This design problem concerns an ASCH domain-containing protein from Bacillota and an antibody Fv that binds it, with H: marking the heavy chain, L: the light chain, and residues numbered sequentially along each chain.

Target sequence (may be one domain of the protein): MFALNFQSSHHEELLQSRIKNCTVRLGDLREVYAENSLVWITFGKKLSPRKKMYQAIIDKIHIKKFSQLTAEDLVHQNPTITTTEELIKFFETLYAKSISPNDIVSVIYFSEVLGE

Starting binder, the first working design: VH: EVQLVESGGGLVQPGGSLRLSCAASGFTIKYGYLHWVRKAPGKGLEWVARIDPYDGDTRYADSVKGRFTISADTSKNTAYLQMNSLRAEDTAVYYCSRWLNTRGQYGWYWGQGTLVTVSS VL: DIQMTQSPSSLSASVGDRVTITCRASQDIGNFLAWYQEKPGKAPKLLIYSAIVLQSGVPSRFSGSRSGTDFTLTISSLQPEDFATYYCQQYLGYRLTFGQGTKVEIK

Backbone model:
């Protein structure tokens, strides 16, 4: 079973509350993640042990350019983010490289798996 | 089917006590926050308390601190609100609520409420 | 504490009218805002979450918007079943805070 790992304490809080149900990742990740597959939602900073938070199912994977992200995508990903430009700047910092609005992202929606 | 069902409301005299229950089905309460919210007659909605059932962390509105205790029994998939030293201003419909992210159910979900009347 | 100032406290309107209700947050809450419809004897019904997203099963005549700390619920064409009290709710952090409510009455 694959994992969706998160490193930000803000994302950890949003995942704990279940408010965050979408993640935007650079590139086309359909070779790694599949719709209707199970994943662990995990938290752990680089060089730290990763904690399993809960099990989820991938509901949808959309491949989009940054320029095609909707306001709805942004608020499901993080209700603090208001514009695609903010997200692009975050990715430029994270990946230490220039990011174009035409670059491809995987928009991954997920839902918690119900117990039993 | 996701459900939250409150129970335990009733008529009680000032200074009395009641214990409310919030029974959950279709998801486990162990993971995520559960809130109590109340609506008094002629007034708006007021947040009362929150619990994280995973580690037992609790938070309370100032109006109820020291009198109310929120708790959870994850083996019964049920949260509770123990209400002590009740006052007339505690008269309200009490709801439990939480945010869900399950397949098909996303956002804030509420029970039907249970009425607490504090009157002599 | 984050306070939500909701206005108006009540309004009278006719079927078919456009209705707007506003909430102002006392500090930046991002898009952590929900709108509810409440009718007597029933639990609050979620209409809008994340300031702008329509809840599943809610009619498209309802919409939400945000400008800074000002949030608006709009009903584009009021229907008979829309007579109710409406509340905003902020949910940044552990404490939930509600607006005072807006009662929508038939003219």
């Amino acid at each position: 079973m694959f994992a969706l790992n998160f490193q930000s304490s803000h994302h950890e809080e949003l995942l704990q509350s279940r408010i965050k149900n979408c993640t935007v990742r650079l590139g086309d990740l359909r070779e790694v993640y599949a719709e209707n597959s199970l994943v662990w939602i995990t938290f752990g900073k680089k060089l730290s042990p990763r904690k399993k938070m809960y099990q989820a199912i991938i509901d949808k994977i959309h491949i989009k350019k940054f320029s095609q992200l909707t306001a709805e995508d942004l608020v499901h990903q993080n209700p603090t983010i208001t514009t695609t430009e903010e997200l692009i700047k975050f990715f430029e910092t994270l990946y230490a490289k220039s990011i174009s609005p035409n670059d491809i992202v995987s928009v991954i929606y997920f839902s918690e798996v119900l117990g039993e | 089917e996701v459900q939250l069902v409150e129970s335990g409301g009733g008529l009680v005299q000032p200074g009395g006590s009641l214990r409310l229950s919030c029974a959950a089905s279709g998801f486990t309460i162990k993971y995520g926050y559960l809130h109590w919210v109340r609506k008094a007659p002629g007034k708006g909605l007021e947040w009362v308390a929150r619990i994280d059932p995973y580690d037992g962390d609790t938070r309370y509105a100032d109006s109820v601190k020291g009198r109310f205790t929120i708790s959870a029994d994850t083996s019964k998939n049920t949260a509770y609100l123990q209400m002590n030293s009740l006052r007339a201003e505690d008269t309200a419909v009490y709801y439990c609520s939480r945010w869900l992210n399950t397949r098909g159910q996303y956002g804030w979900y509420w029970g039907q409420g249970t009425l607490v009347t504090v009157s002599s | 504490d984050i306070q939500m100032t909701q206005s108006p406290s009540s309004l009278s309107a006719s079927v078919g009218d456009r209705v707007t209700i506003t909430c102002r947050a006392s500090q930046d809450i991002g898009n952590f805002l929900a709108w509810y419809q409440e009718k007597p004897g029933k639990a609050p019904k979620l209409l809008i979450y994340s300031a702008i997203v329509l809840q599943s099963g809610v009619p498209s005549r309802f919409s939400g918007s945000r400008s800074g700390t000002d949030f608006t619920l709009t009903i584009s064409s009021l229907q008979p079943e829309d007579f109710a009290t409406y509340y905003c709710q902020q949910y940044l952090g552990y404490r939930l805070t509600f607006g005072q409510g807006t009662k929508v009455e038939i003219k």

Every structure and every binding outcome described here is computed, not measured in a laboratory.

How's binding affected by H:Y31D, L:G30D, L:Y49H and L:Y91I, made together? In the working design, H:Y31 (CDR-H1) lightly touches target R18, M53 and E112, and L:G30 (CDR-L1) grazes P79. L:Y49 (framework) hydrogen-bonds to H76 and lies against it, while L:Y91 (CDR-L3) rests on I19.

Prediction: Very negatively, so the working design stays unchanged. H:D31 gains a backbone hydrogen bond to R18 and L:D30 reaches T80, but L:H49 loses the hydrogen bond to H76 and L:I91 has only slight contact with I19. Losing two tyrosines' contacts may matter most, though the four substitutions aren't separated.

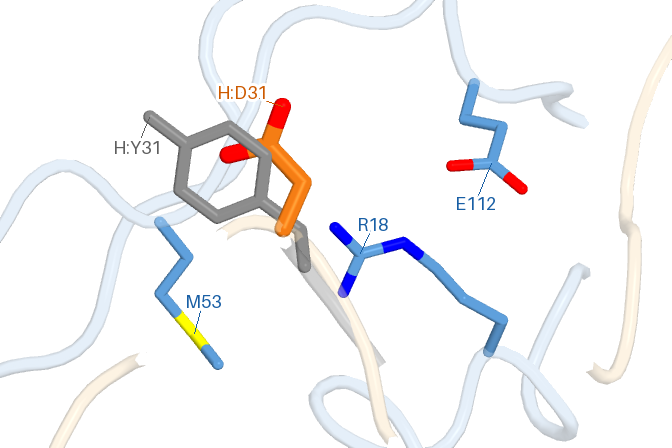
Close-up of H:Y31D, with the old side chain gray, the new one orange, and target residues R18, M53 and E112 blue. Each close-up shows one of several predicted models, with close polar atoms joined by dashes; only those that persist from model to model count as bonds in the text.

Would H:Y106N disrupt binding to the target? H:Y106, in CDR-H3, sits against target I19, N21 and H76, and its side chain hydrogen-bonds to the backbone of I19.

Prediction: Yes, binding is badly disrupted, and the substitution is dropped. H:N106 keeps only faint contact with N21 and H76 and loses I19 altogether. L:Y49 also loses its hydrogen bond to H76. Asparagine is smaller and not aromatic, so it probably can't replace tyrosine's broad contact.

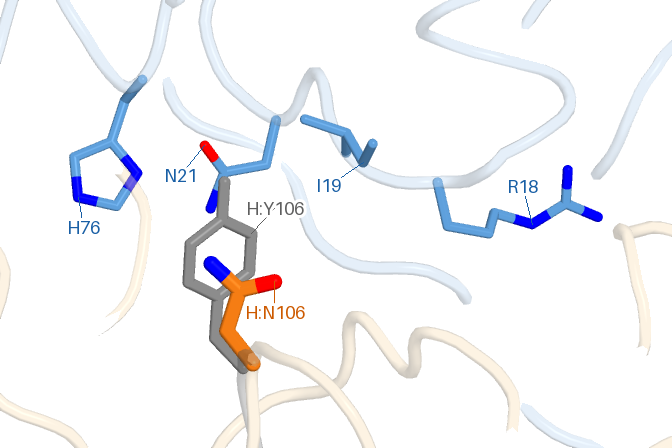
Close-up of H:Y106N with target residues R18, I19, N21 and H76.

Does H:N101G improve binding, or is it a liability? H:N101 (CDR-H3) contacts target R18, hydrogen-bonds through its side chain to the backbone of F110, and shares a backbone-to-backbone hydrogen bond with E112.

Prediction: It's a serious liability, and H:N101 stays. The backbone pairing with E112 survives, but the contacts with R18 and F110 vanish. H:Y106 gains a hydrogen bond to N21, which evidently doesn't compensate. The likely reason is simple: glycine has no side chain to make the missing contacts.

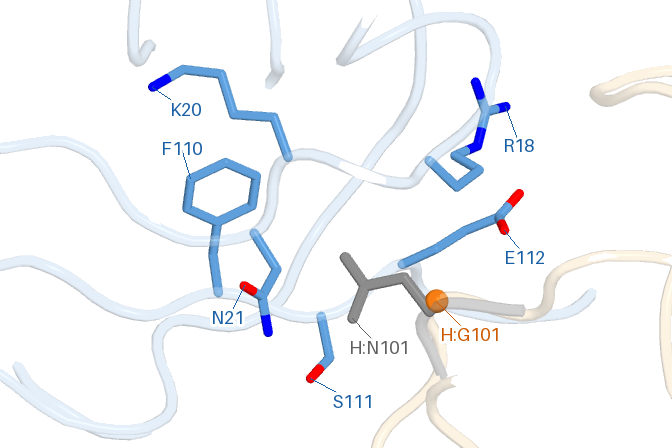
Close-up of H:N101G with target residues R18, K20, N21, F110, S111 and E112.

If we swap in the variant with H:F27I, H:T102S, H:R103N and L:G30L, does the binder hold onto the target any differently? H:F27 (CDR-H1) only brushes target L114, and H:T102 (CDR-H3) sits against that same residue. H:R103 (CDR-H3) hydrogen-bonds to N36, covers I57 and forms a salt bridge with D59. L:G30 (CDR-L1) grazes P79.

Prediction: Yes, it loses hold by a wide margin, and the working design is kept. The variant has no reliable modelled placement, so its new contacts can't be read. Asparagine is uncharged and can't rebuild the salt bridge to D59, a plausible contributor, but this group doesn't isolate it.

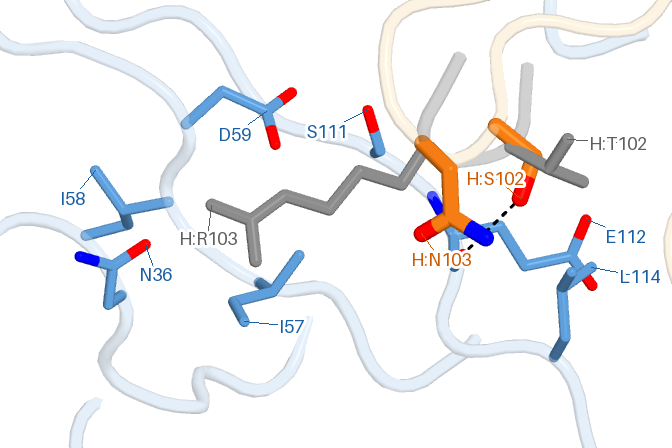
Close-up of H:R103N and H:T102S with target residues N36, I57, I58, D59, S111, E112 and L114.

Is the combination of H:Y33L, H:W99L, H:Y106T and L:I52V likely to be harmful to binding? H:Y33 (CDR-H1) contacts target S17. H:W99 (CDR-H3) covers R18 and I19 and hydrogen-bonds through its side chain to R18's backbone. H:Y106 has the I19, N21 and H76 contacts described earlier, and L:I52 (CDR-L2) rests on A71 and V75.

Prediction: Yes, likely very harmful, and none of the four is carried forward. Again the model offers no dependable pose. Three aromatic side chains disappear at once, which may strip away much of the contact surface, but their separate effects can't be told from this design.

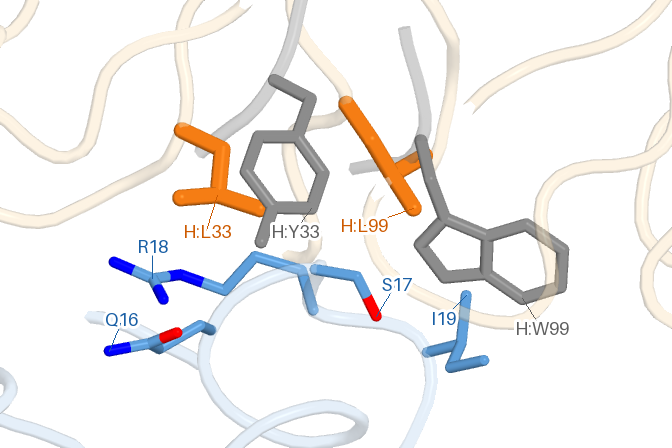
Close-up of H:W99L and H:Y33L with target residues Q16, S17, R18 and I19.

Rate H:F27W, H:G32Y, L:N31K and L:Y49R, taken together, as positive, negative, or null for affinity. H:F27 and H:G32 (both CDR-H1) have slight contact with target L114 and Q16 respectively. L:N31 (CDR-L1) touches V75 and P79, with hydrogen bonds to P79's backbone from both its backbone and its side chain. L:Y49 contacts and hydrogen-bonds to H76.

Prediction: Strongly negative, most likely, and the working design stands. No trustworthy arrangement emerges for the variant. Bulkier or charged side chains may not suit these close-fitting spots, but the culprit remains unidentified.

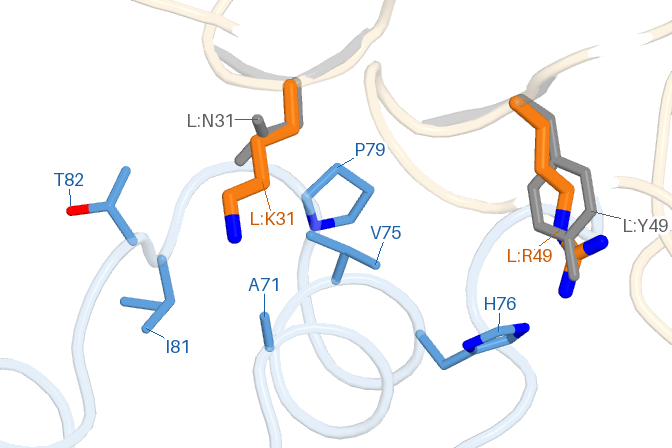
Close-up of L:N31K and L:Y49R, with the variant laid onto the earlier design's pose and target residues A71, V75, H76, P79, I81 and T82 shown.

How's binding affected by H:F27Y, H:N101F, L:N31T and L:Y91H together? H:F27 lightly meets target L114, H:N101 engages R18, F110 and E112, L:N31 is anchored to P79 and also touches V75, and L:Y91 rests on I19.

Prediction: Very negatively, and all four are set aside. The variant's pose is too uncertain to interpret. Phenylalanine can't supply the side-chain hydrogen bond that H:N101 makes to F110's backbone, which may be part of the problem, but three other changes accompany it.

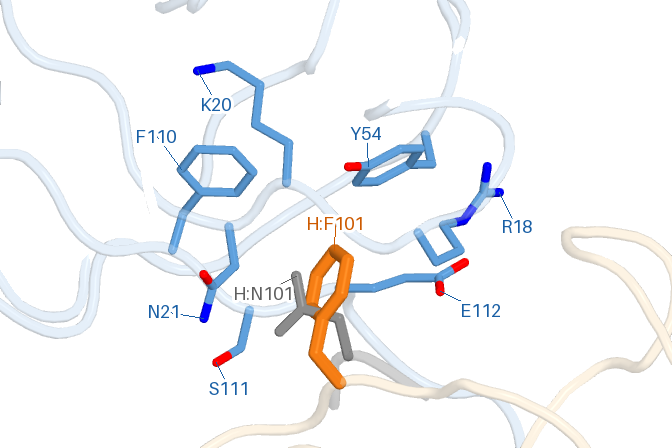
Close-up of H:N101F with target residues R18, K20, N21, Y54, F110, S111 and E112.

Would H:Y106T on its own disrupt binding to the target? The tyrosine still spans target I19, N21 and H76 and hydrogen-bonds to I19's backbone.

Prediction: Yes, binding is badly disrupted, and H:Y106 remains. The model finds no reliable placement here either. Threonine, like the asparagine tried earlier, is small and lacks an aromatic ring, so lost contact area is a reasonable inference. This single substitution also shows that H:Y106T is enough to spoil the prediction without the three partners it had before.

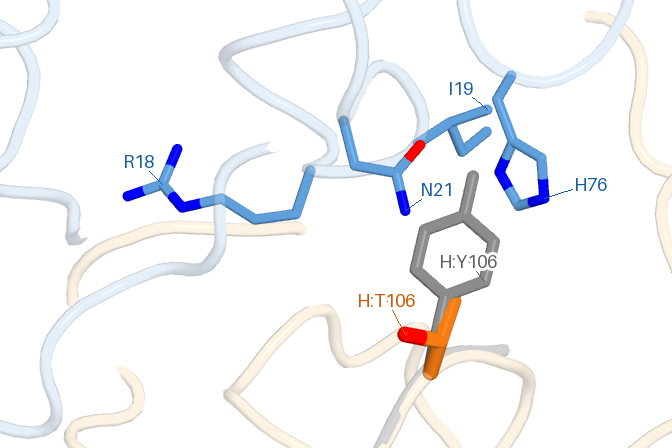
Close-up of H:Y106T with target residues R18, I19, N21 and H76.

Does H:T102L improve binding, or is it a liability? H:T102, in CDR-H3, sits against target L114.

Prediction: It improves binding, and H:L102 joins the working design. The leucine's main contact is now with E112, and H:Y106 gains a hydrogen bond to N21. Leucine's larger nonpolar side chain may fill this edge of the interface better, though the modest contact changes don't fully explain the gain.

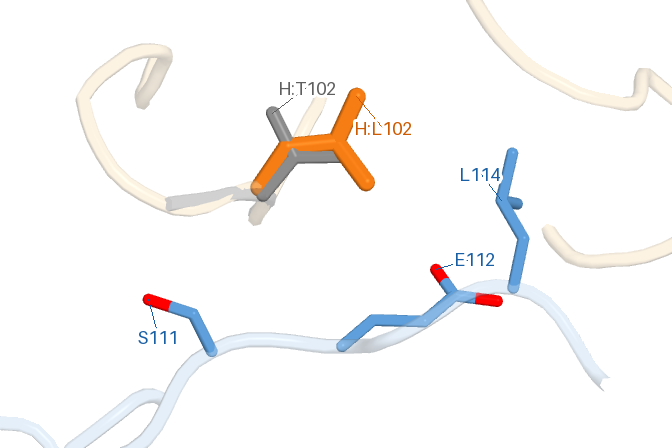
Close-up of H:T102L with target residues S111, E112 and L114.

If we swap in the H:R103I variant, does the binder hold onto the target any differently? H:R103 hydrogen-bonds to target N36, covers I57 and pairs its positive charge with D59.

Prediction: Yes, it loses hold by a wide margin, and the arginine stays. H:I103 still covers I57, but the polar contacts with N36 and D59 are gone. On the light chain, L:N31's side-chain hydrogen bond to P79's backbone and L:R66's hydrogen bond to T82 also disappear. An uncharged, nonpolar side chain probably leaves D59 without its partner.

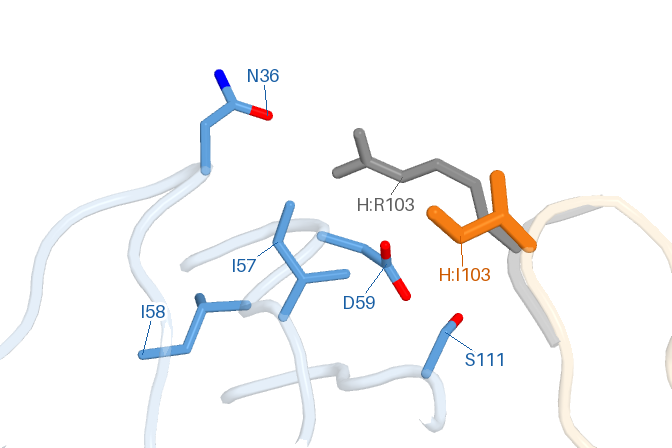
Close-up of H:R103I with target residues N36, I57, I58, D59 and S111.

Is L:V53Q likely to be harmful to binding? L:V53, in CDR-L2, lies against target E72.

Prediction: Yes, likely harmful, and L:V53 is retained. Locally the swap looks attractive: L:Q53 touches E72 and V75 and hydrogen-bonds to H76. Elsewhere, however, L:N31 loses its side-chain hydrogen bond to P79's backbone and L:R66 loses T82. Those losses may outweigh the local gain, but the contacts don't settle the matter.

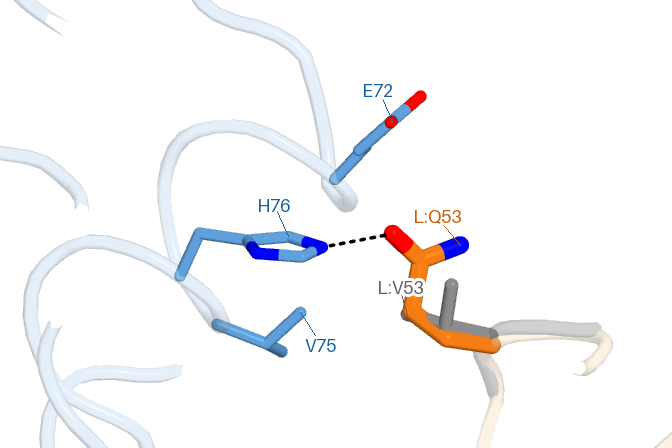
Close-up of L:V53Q with target residues E72, V75 and H76.

Rate H:Y33F, H:D57E, H:Y106F and L:G30D, taken together, as positive, negative, or null for affinity. H:Y33 contacts target Q16 and S17. H:D57 (CDR-H2) has no steady target contact. H:Y106 touches I19, N21 and H76, with hydrogen bonds to N21 and I19's backbone, and L:G30 grazes P79.

Prediction: Positive, most likely, and all four enter the working design. H:F106 gives up both hydrogen bonds but keeps all three packing partners, suggesting that the aromatic ring matters more than the hydroxyl. L:D30 and L:F32 now reach T80, and L:N31 hydrogen-bonds to T82. The gain belongs to the group; no single member can claim it.

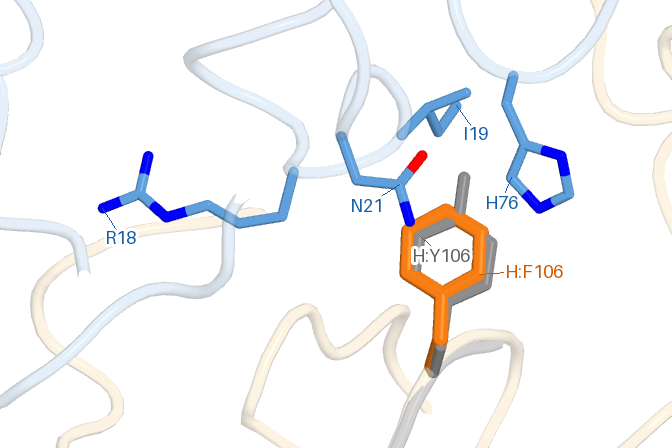
Close-up of H:Y106F with target residues R18, I19, N21 and H76.

How's binding affected by H:F106W? The new phenylalanine sits against target I19, N21 and H76.

Prediction: Very negatively, so H:F106 stays. The variant has no dependable pose. Tryptophan is aromatic too, but it's larger, and the space may not accommodate it.

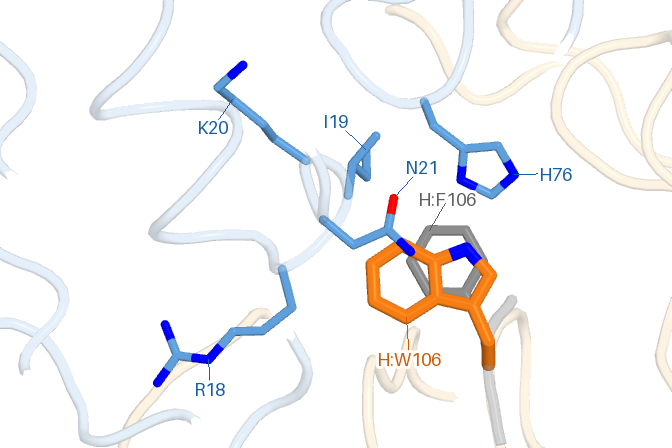
Close-up of H:F106W with target residues R18, I19, K20, N21 and H76.

Would H:P53T disrupt binding to the target? H:P53, in CDR-H2, has no steady contact with the target.

Prediction: No, it enhances binding, and H:T53 is carried forward. The threonine doesn't establish steady contact either. Instead, H:Y31 now touches Q16, hydrogen-bonds to K51 and makes a backbone hydrogen bond to R18. The benefit therefore appears indirect, and the contacts don't show how it arises.

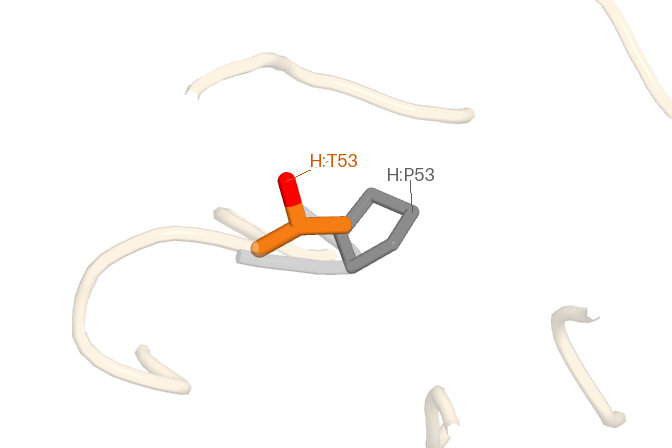
Close-up of H:P53T, where no target residue is close enough to be drawn.

Do H:G32Y, H:D52Q, H:L100T and L:N31S together improve binding, or are they a liability? H:G32 lightly meets target Q16 and R18, H:D52 (CDR-H2) hydrogen-bonds to Q16, and H:L100 (CDR-H3) brushes R18. L:N31 touches V75 and P79, hydrogen-bonds to P79 through both backbone and side chain, and also hydrogen-bonds to T82.

Prediction: They're a serious liability, and the working design is unchanged. No reliable pose is found. Serine's shorter side chain may not reach all of L:N31's partners, but the group leaves the cause open.

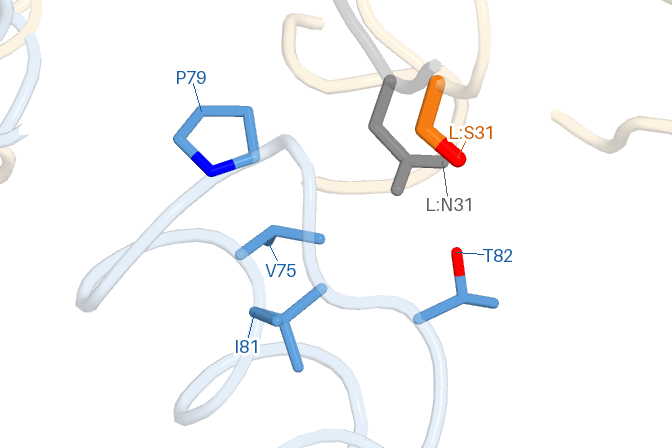
Close-up of L:N31S, with the variant laid onto the earlier design's pose and target residues V75, P79, I81 and T82 shown.

The best design overall carries H:Y33F, H:P53T, H:D57E, H:T102L, H:Y106F and L:G30D, and is predicted to bind far better than the starting one.

Final binder: VH: EVQLVESGGGLVQPGGSLRLSCAASGFTIKYGFLHWVRKAPGKGLEWVARIDTYDGETRYADSVKGRFTISADTSKNTAYLQMNSLRAEDTAVYYCSRWLNLRGQFGWYWGQGTLVTVSS VL: DIQMTQSPSSLSASVGDRVTITCRASQDIDNFLAWYQEKPGKAPKLLIYSAIVLQSGVPSRFSGSRSGTDFTLTISSLQPEDFATYYCQQYLGYRLTFGQGTKVEIK

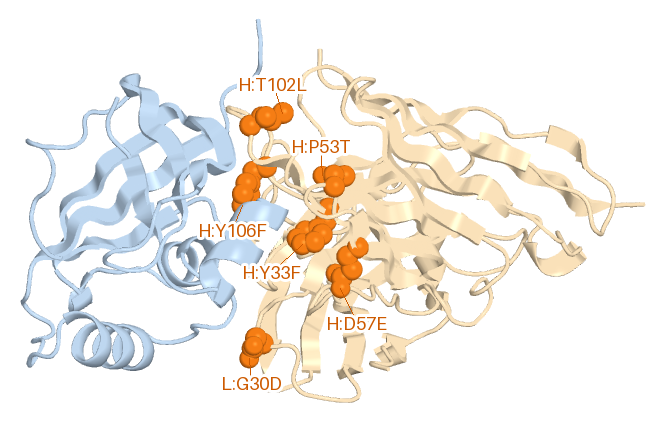
The whole final complex, with the target pale blue, the binder pale orange, and the side chains that differ from the start shown as orange spheres.

What does this target want from a binder? The predictions favor a flat aromatic side chain at H:106, against I19, N21 and H76: asparagine and threonine are too small, tryptophan fails, and phenylalanine is accepted within a winning group. At H:103 they favor a positive charge facing D59, with isoleucine a clear loss. At H:101, asparagine should stay, since glycine alone costs the contacts with R18 and F110. A larger nonpolar residue suits H:102, beside E112 and L114.

Other lessons are softer. H:W99 covers R18 and I19, and L:N31 anchors P79 and T82; replacements at both appear only in losing groups, so keeping them is prudent rather than proven. L:D30 appears in both a losing and a winning group, so its own value is unclear. L:V53 is best left alone, even though glutamine gains local contacts. H:P53T shows that a residue without target contact can still matter. Finally, H:R98 sits near R18 with the same charge, an untested spot worth examining.